On AlpA, a regulatory protein of prophage CP4-57, the binder covers the face of a β-sheet, a neighboring helix and the acidic loop between them. The surface mixes hydrophobic side chains with charged ones.

Target: MKYYEFTLVAKGIEEYQDPIVEIGDDLIDAGVDDCIVVMRNNAVLLDFDRESISYMEATLSAIKQIEKITKLVVISIDAGQYIGLSDAAELSDMTRSALSKYSTGRRGDGTFPCPYLRVSGKTPLYDWAEVSEWLSSKRIIENELAQNARITSKINTSLKIRNRNELEEIKSITNQLLAS

Starting binder, a 93-residue minibinder: MILSSEELKEEFEKAIEKDGSVVFDYDGVIVGISPDEDGDLEAKIIGRDPDSTDEKTEEKAERFAKLIIKRLKENDSDEEIALPNPRFAVLIN

The two are predicted to dock like this:
Amino acid sequence: MKYYEFTLVAKGIEEYQDPIVEIGDDLIDAGVDDCIVVMRNNAVLLDFDRESISYMEATLSAIKQIEKITKLVVISIDAGQYIGLSDAAELSDMTRSALSKYSTGRRGDGTFPCPYLRVSGKTPLYDWAEVSEWLSSKRIIENELAQNARITSKINTSLKIRNRNELEEIKSITNQLLAS
Amino acid sequence: MILSSEELKEEFEKAIEKDGSVVFDYDGVIVGISPDEDGDLEAKIIGRDPDSTDEKTEEKAERFAKLIIKRLKENDSDEEIALPNPRFAVLIN
């Protein structure tokens, strides 16, 4: 058993008259004792420090619990998914300069993942799961950090597509992509 | 440290007057969060319910305080925080 820190992002404040008080009361009534509720930018942030057998169990159990005891819908784990190198440096406990050198091939073997979004922009965004897996493969970071980044990516994808109509559309698109 | 109800009230009032600290009851463990001499937030156990506290509960109380401290360090004036398990709490804005 270990403790896992993570933040869930949820929506649904419009279902409440006084969201921060009522959501807090929902948690108190259910005996949730490892979470604080924060409101920012019309979103609810749920900061957990959960004791569990794994990161996946910690995050999934928290999501299910919140959706059972509140009117909220969890939309993501706020742990980085598509991020710039400054955020990647923070998540990996590395310097921005070190990551920049890997990203340009000035350090390492030149196989650092390419940017995923905003590639020609001022702050290209990388897939954090890919970056962390690459760093782990080079033994620069702990493997658990990369494993948790991939789990986060999978859960966030699942949260986005779990609506039945969205799932069916994505299945159709995926089938077309595979058919060539 | 174990405090009577009156002693706990006095410590709560002292903490508020000093630097606008947070005091909360986590299942019988009374925790205060206040600035240290360098201005960094720190958590201290300031009292216990003698009939119900154990080492596990103290550990959980300290971890809960760390969540609060982390968010307060990152807080800007637009955030509101709820503490879902305190019998007695004051929030810093």

The binder's second helix lies across the sheet, and its fifth strand pairs with the target's edge strand at V37 and M39. Each candidate edits the parent sequence, the best binder so far. All structures and binding effects here are computed, not measured, and may be mistaken.

## Along the fifth strand

What does D76Q/E79D/A82N/P84L do? It is predicted to bind far better, and becomes the parent sequence. N82 keeps the backbone pairing with target V37 and adds a hydrogen bond to target I20's backbone. L84 rests against target I28, which proline only grazed. Q76 gives up a salt bridge to target R40, while D79 keeps one. A closer fit to the target helix may explain the gain, though no edit is isolated.

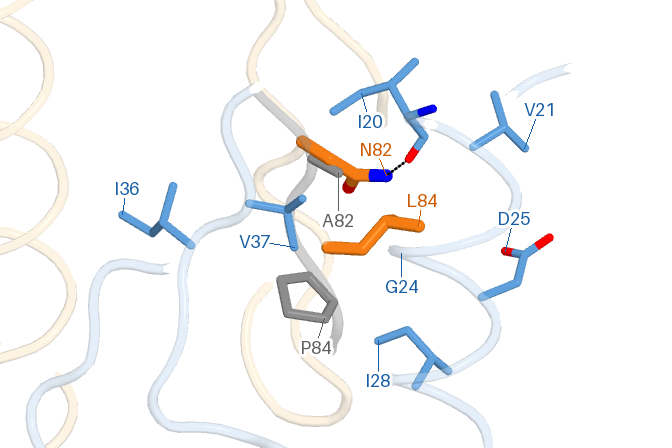
A82N and P84L near target I20, G24, I28 and V37, with old side chains gray, new ones orange and target residues blue. In every panel, a dashed line is a polar contact in that particular model; the text follows the consensus of the predictions, so the two can differ.

## Helix, strand and loop

How does E62V/E80Q/F88L fare? The predicted effect is positive, and all three edits are kept. Positions 62 and 88 have no lasting target contact before or after. Q80, like the glutamate, touches target I20 and pairs with M39's backbone. The contacts don't explain the gain.

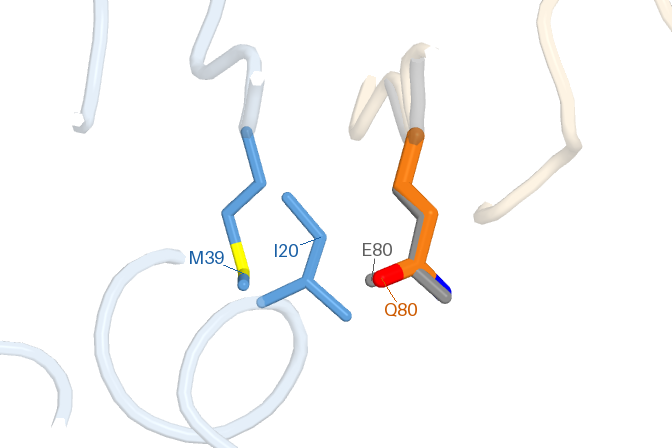
E80Q beside target I20 and M39.

## Tyrosine at 75

What about N75Y, in the loop after the second helix? It is predicted to bind worse. Either side chain only brushes target R40, so the ring adds bulk without finding a partner. Binder I68 also loses touch with target I36.

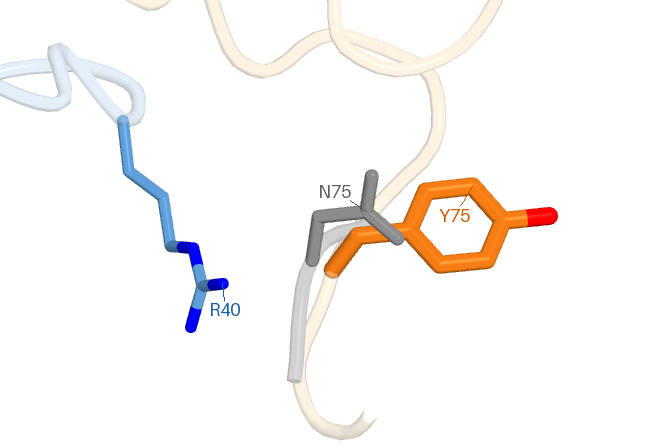
N75Y near target R40.

## Methionine at 64

And F64M/N75E/R87N? This candidate is expected to be a weaker binder. M64 meets target D34 instead of the hydrophobic I36, N87 loses arginine's salt bridge to target D33, and E75 stays marginal to target R40. Either loss could matter.

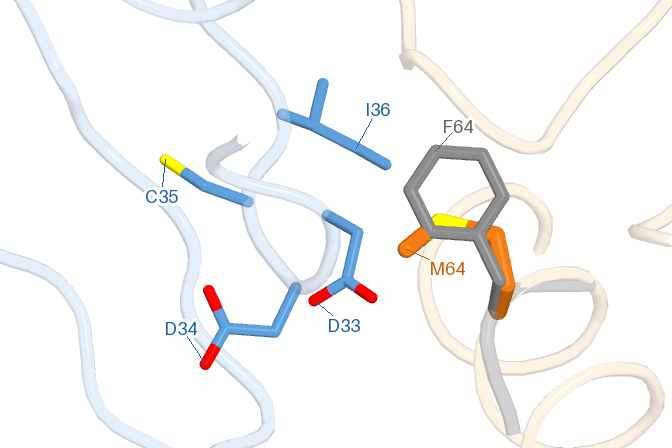
F64M beside target D33, D34, C35 and I36.

## The loop proline

What happens with P86V? It is predicted to strengthen binding and joins the parent sequence. Proline touched target I28 and G31 through D33, whereas valine has no consistent contact. However, binder L84 now reaches target G24 and L27, and binder F64 reaches target C35. Freeing the loop may let these residues settle.

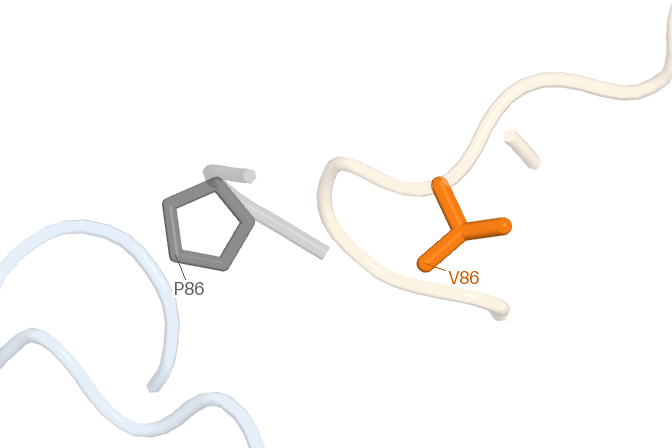
P86V, with the old binder laid onto the new pose and no target residue near enough to draw.

## A hydroxyl at 64

Does F64Y change anything? Predicted binding is about the same, so F64 stays. Tyrosine keeps the ring's contacts with target D33, C35 and I36 and adds a hydrogen bond to C35's backbone. Binder I68 loses target I36, perhaps offsetting that bond.

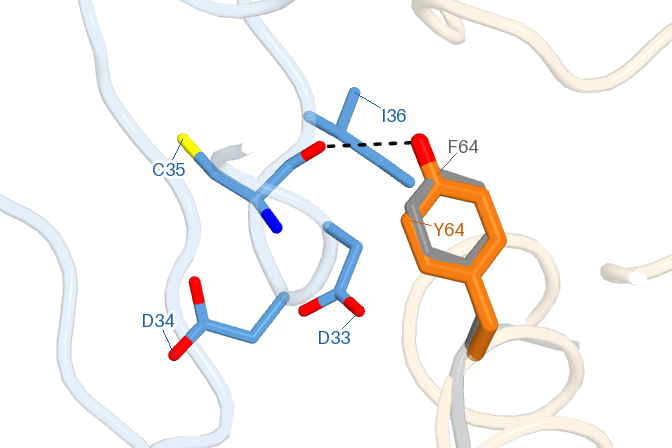
F64Y beside target D33, C35 and I36.

## Leucines and a histidine

How does Y26L/R63H/N82L compare? It is computed to be strongly unfavorable. L26 and L82 cannot make the side-chain hydrogen bonds that reached the backbone of target D33 and I20. H63 hydrogen-bonds to target D49 where arginine formed a salt bridge. Together, these polar losses probably outweigh L82's new packing against target V37.

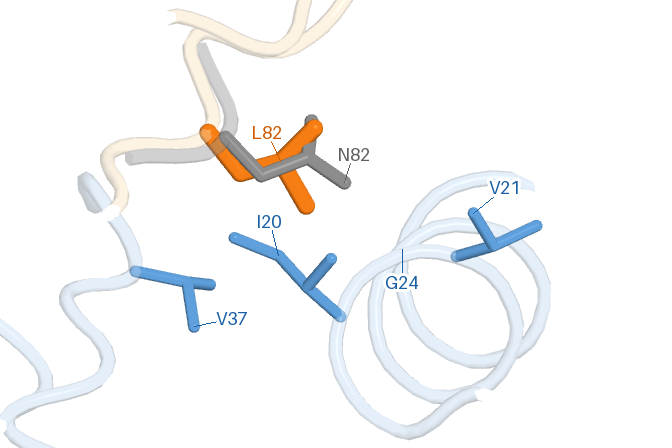
N82L near target I20, V21, G24 and V37.

## Tyrosine at 71

What comes of Y26A/R71Y/N85L? It is predicted to bind far worse. No reliable complex emerges, so only the old contacts offer clues. Y26 hydrogen-bonded to target D33's backbone, R71 formed a salt bridge with target D47, and N85 touched target I28. Neither replacement at 26 or 71 can supply the same bond.

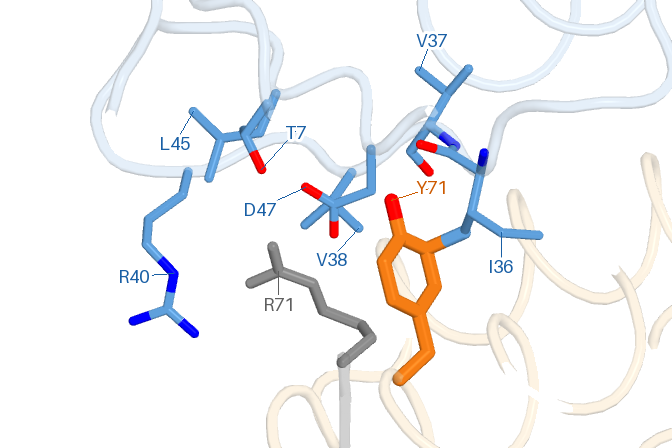
R71Y near target V38, R40 and D47.

## The hydrophobic positions

Where does F64V/I68R/I81V/L84F lead? The predicted effect is strongly negative. V64 loses the ring's contacts with target C35 and I36, and F84 only skims the target helix that leucine fitted. R68 still touches target I36, placing a charge by a hydrophobic side chain. V81 gains target V38, apparently too little compensation.

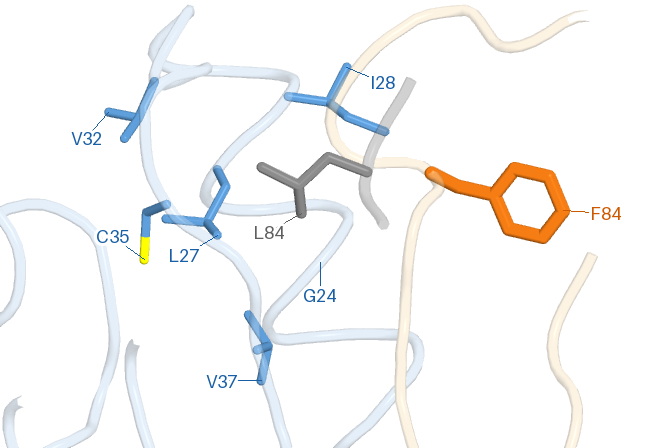
L84F near target G24, L27 and I28.

## Changing the charges

What does K56A/R71E/Q80I bring? It is expected to be a much weaker binder, and its placement is uncertain. The edits remove the basic partners of target E51 and D47 and replace the glutamine beside target I20. In the old pose, E71 would face D47's like charge, a plausible source of trouble.

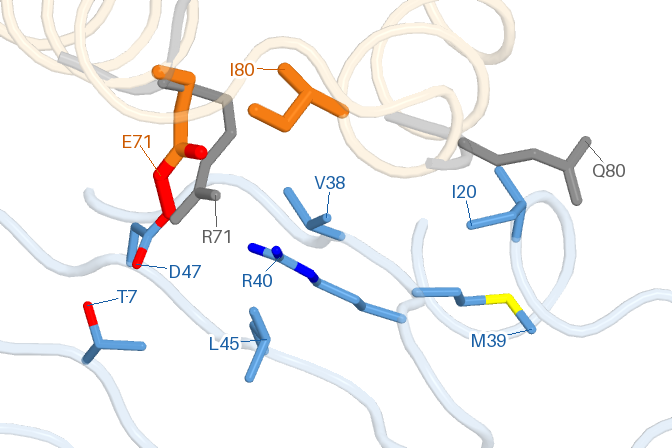
R71E and Q80I near target I20, M39, R40 and D47.

## Shorter side chains

How about E59D/R63Q/Q76I/N82V? It is predicted to weaken binding greatly. D59 loses the hydrogen bond to target Y3, and Q63 the salt bridge to target D49. V82 loses both the bond to target I20 and the pairing with V37, while I76 still touches target R40. The polar anchors seem important, though their shares are unknown.

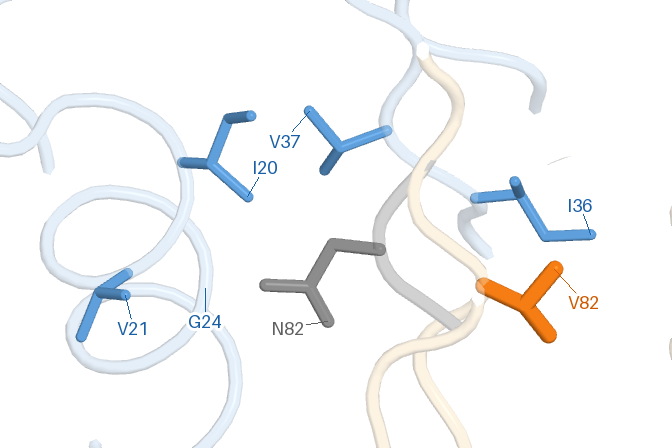
N82V near target I20, I36 and V37.

## Large aromatics

What follows from I2F/R71W/N82W? The candidate is predicted to bind far worse, with no trustworthy pose. I2 lay against target I20 and V21, N82 bonded to I20, and R71 paired with target D47. Large rings may crowd these sites as well as removing polar bonds.

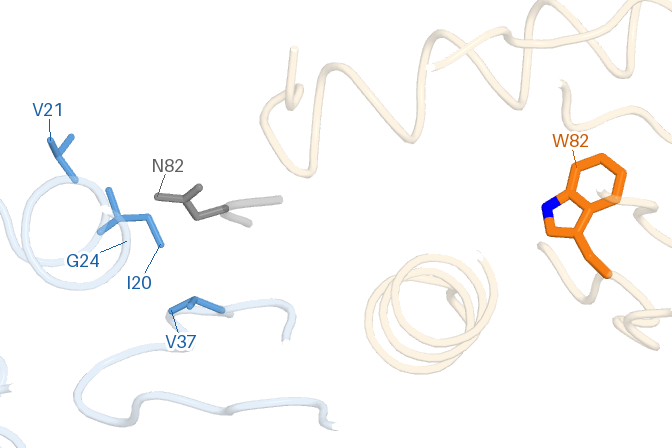
N82W laid onto the earlier design's pose, near target I20, V21, G24 and V37.

## Alanine at 80

What does Q80A do alone? It is computed to be unfavorable. Alanine retains the contact with target I20 and the pairing with M39, though binder I68 loses target I36. The local contacts don't explain the drop, but a methyl group may cover I20 less fully.

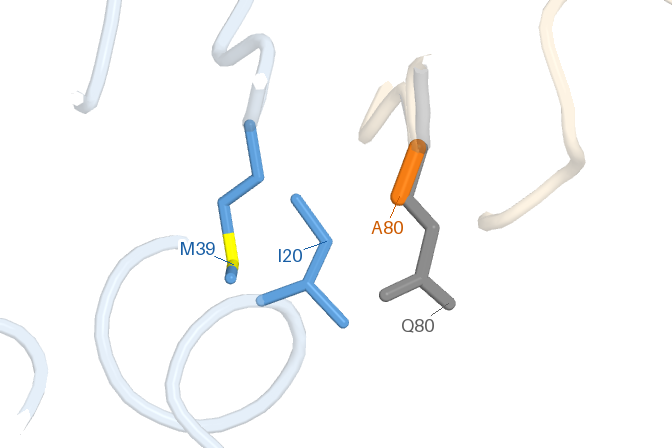
Q80A beside target I20 and M39.

## Phenylalanine at 84

And L84F by itself? The predicted effect is strongly negative. Leucine nestled against target G24, L27 and I28, but phenylalanine holds none of them. Binder N85 loses target I28 too. Both side chains are hydrophobic, so shape is the likely issue.

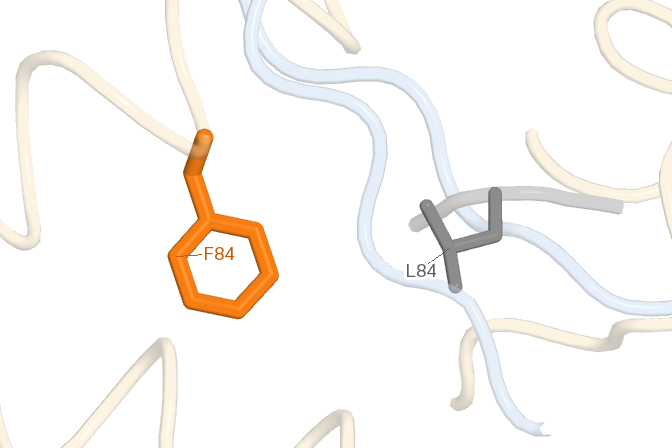
L84F, with the old binder laid onto the new pose and no target residue near enough to draw.

## Asparagine at 80

How does Q80N fare? It is predicted to bind much worse. The pairing with target M39 survives, but the I20 contact disappears, as do hydrogen bonds from binder E59 and E74 to target Y3 and R40. Since even alanine touches I20, length alone is an unlikely cause. An amide closer to the backbone may suit this spot poorly.

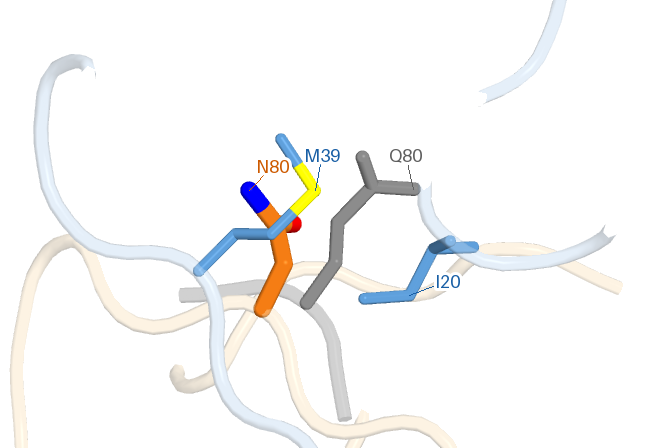
Q80N beside target I20 and M39.

## Serine at 85

Does N85S matter? The predicted effect is neutral, and the parent sequence stands. Serine only grazes target I28, where asparagine made firmer contact, suggesting that this contact contributes little.

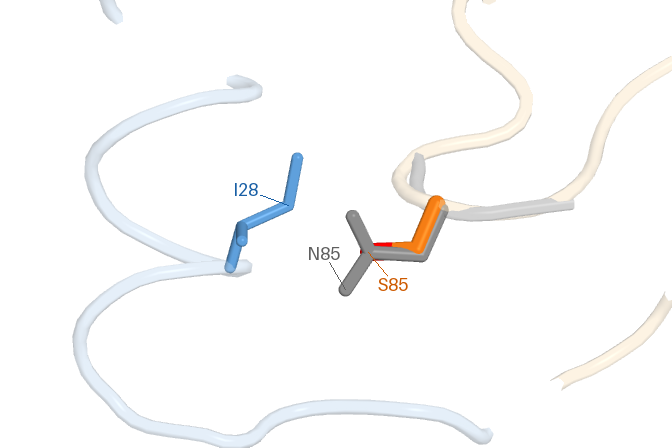
N85S near target I28.

## The second helix

What results from E59K/K60L/F64G/L67G? It is expected to be a far weaker binder. K59 loses the hydrogen bond to target Y3, and L60 the salt bridge to target D33. The glycines remove side chains that covered target C35, I36 and D47 through D49, and may also destabilize the binder's helix.

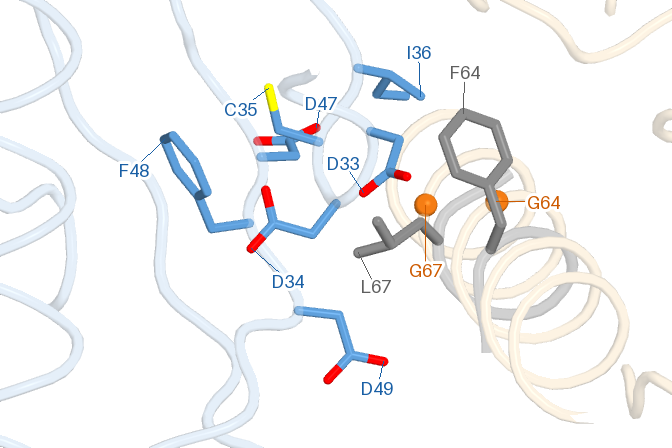
L67G and F64G near target D33 through I36 and D47 through D49.

## What this target wants

The best design carries E62V/D76Q/E79D/E80Q/A82N/P84L/P86V/F88L. It is predicted to bind far better than the start, with a confidently modelled interface.

Final binder: MILSSEELKEEFEKAIEKDGSVVFDYDGVIVGISPDEDGDLEAKIIGRDPDSTDEKTEEKAVRFAKLIIKRLKENQSDDQINLLNVRLAVLIN

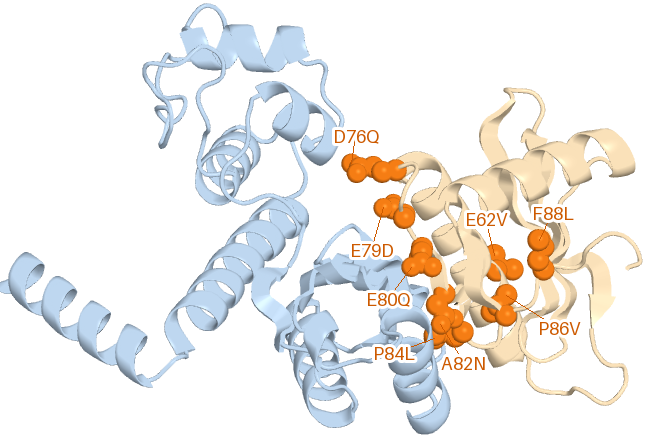
The final complex, with the target pale blue, the binder pale orange and side chains that differ from the start as orange spheres.

The predictions favor a binder strand that pairs with target V37 and M39 and fits closely against the target helix. Single edits support leucine over phenylalanine at binder position 84, glutamine over alanine or asparagine at 80, and valine over proline at 86. Position 64 accepts phenylalanine or tyrosine over target I36, and 85 tolerates serine.

Combined edits suggest, less directly, keeping binder L67 over target I36 and a ring of polar partners. Binder K56, K60, R63 and R71 meet target E51, D33, D49 and D47, respectively, and binder D79 meets target R40. Binder Y26, E59 and N82 hydrogen-bond to target D33, Y3 and I20. The predictions disfavor stripping these partners, hollowing out the second helix, or adding large rings at binder positions 71, 75, 82 and 84.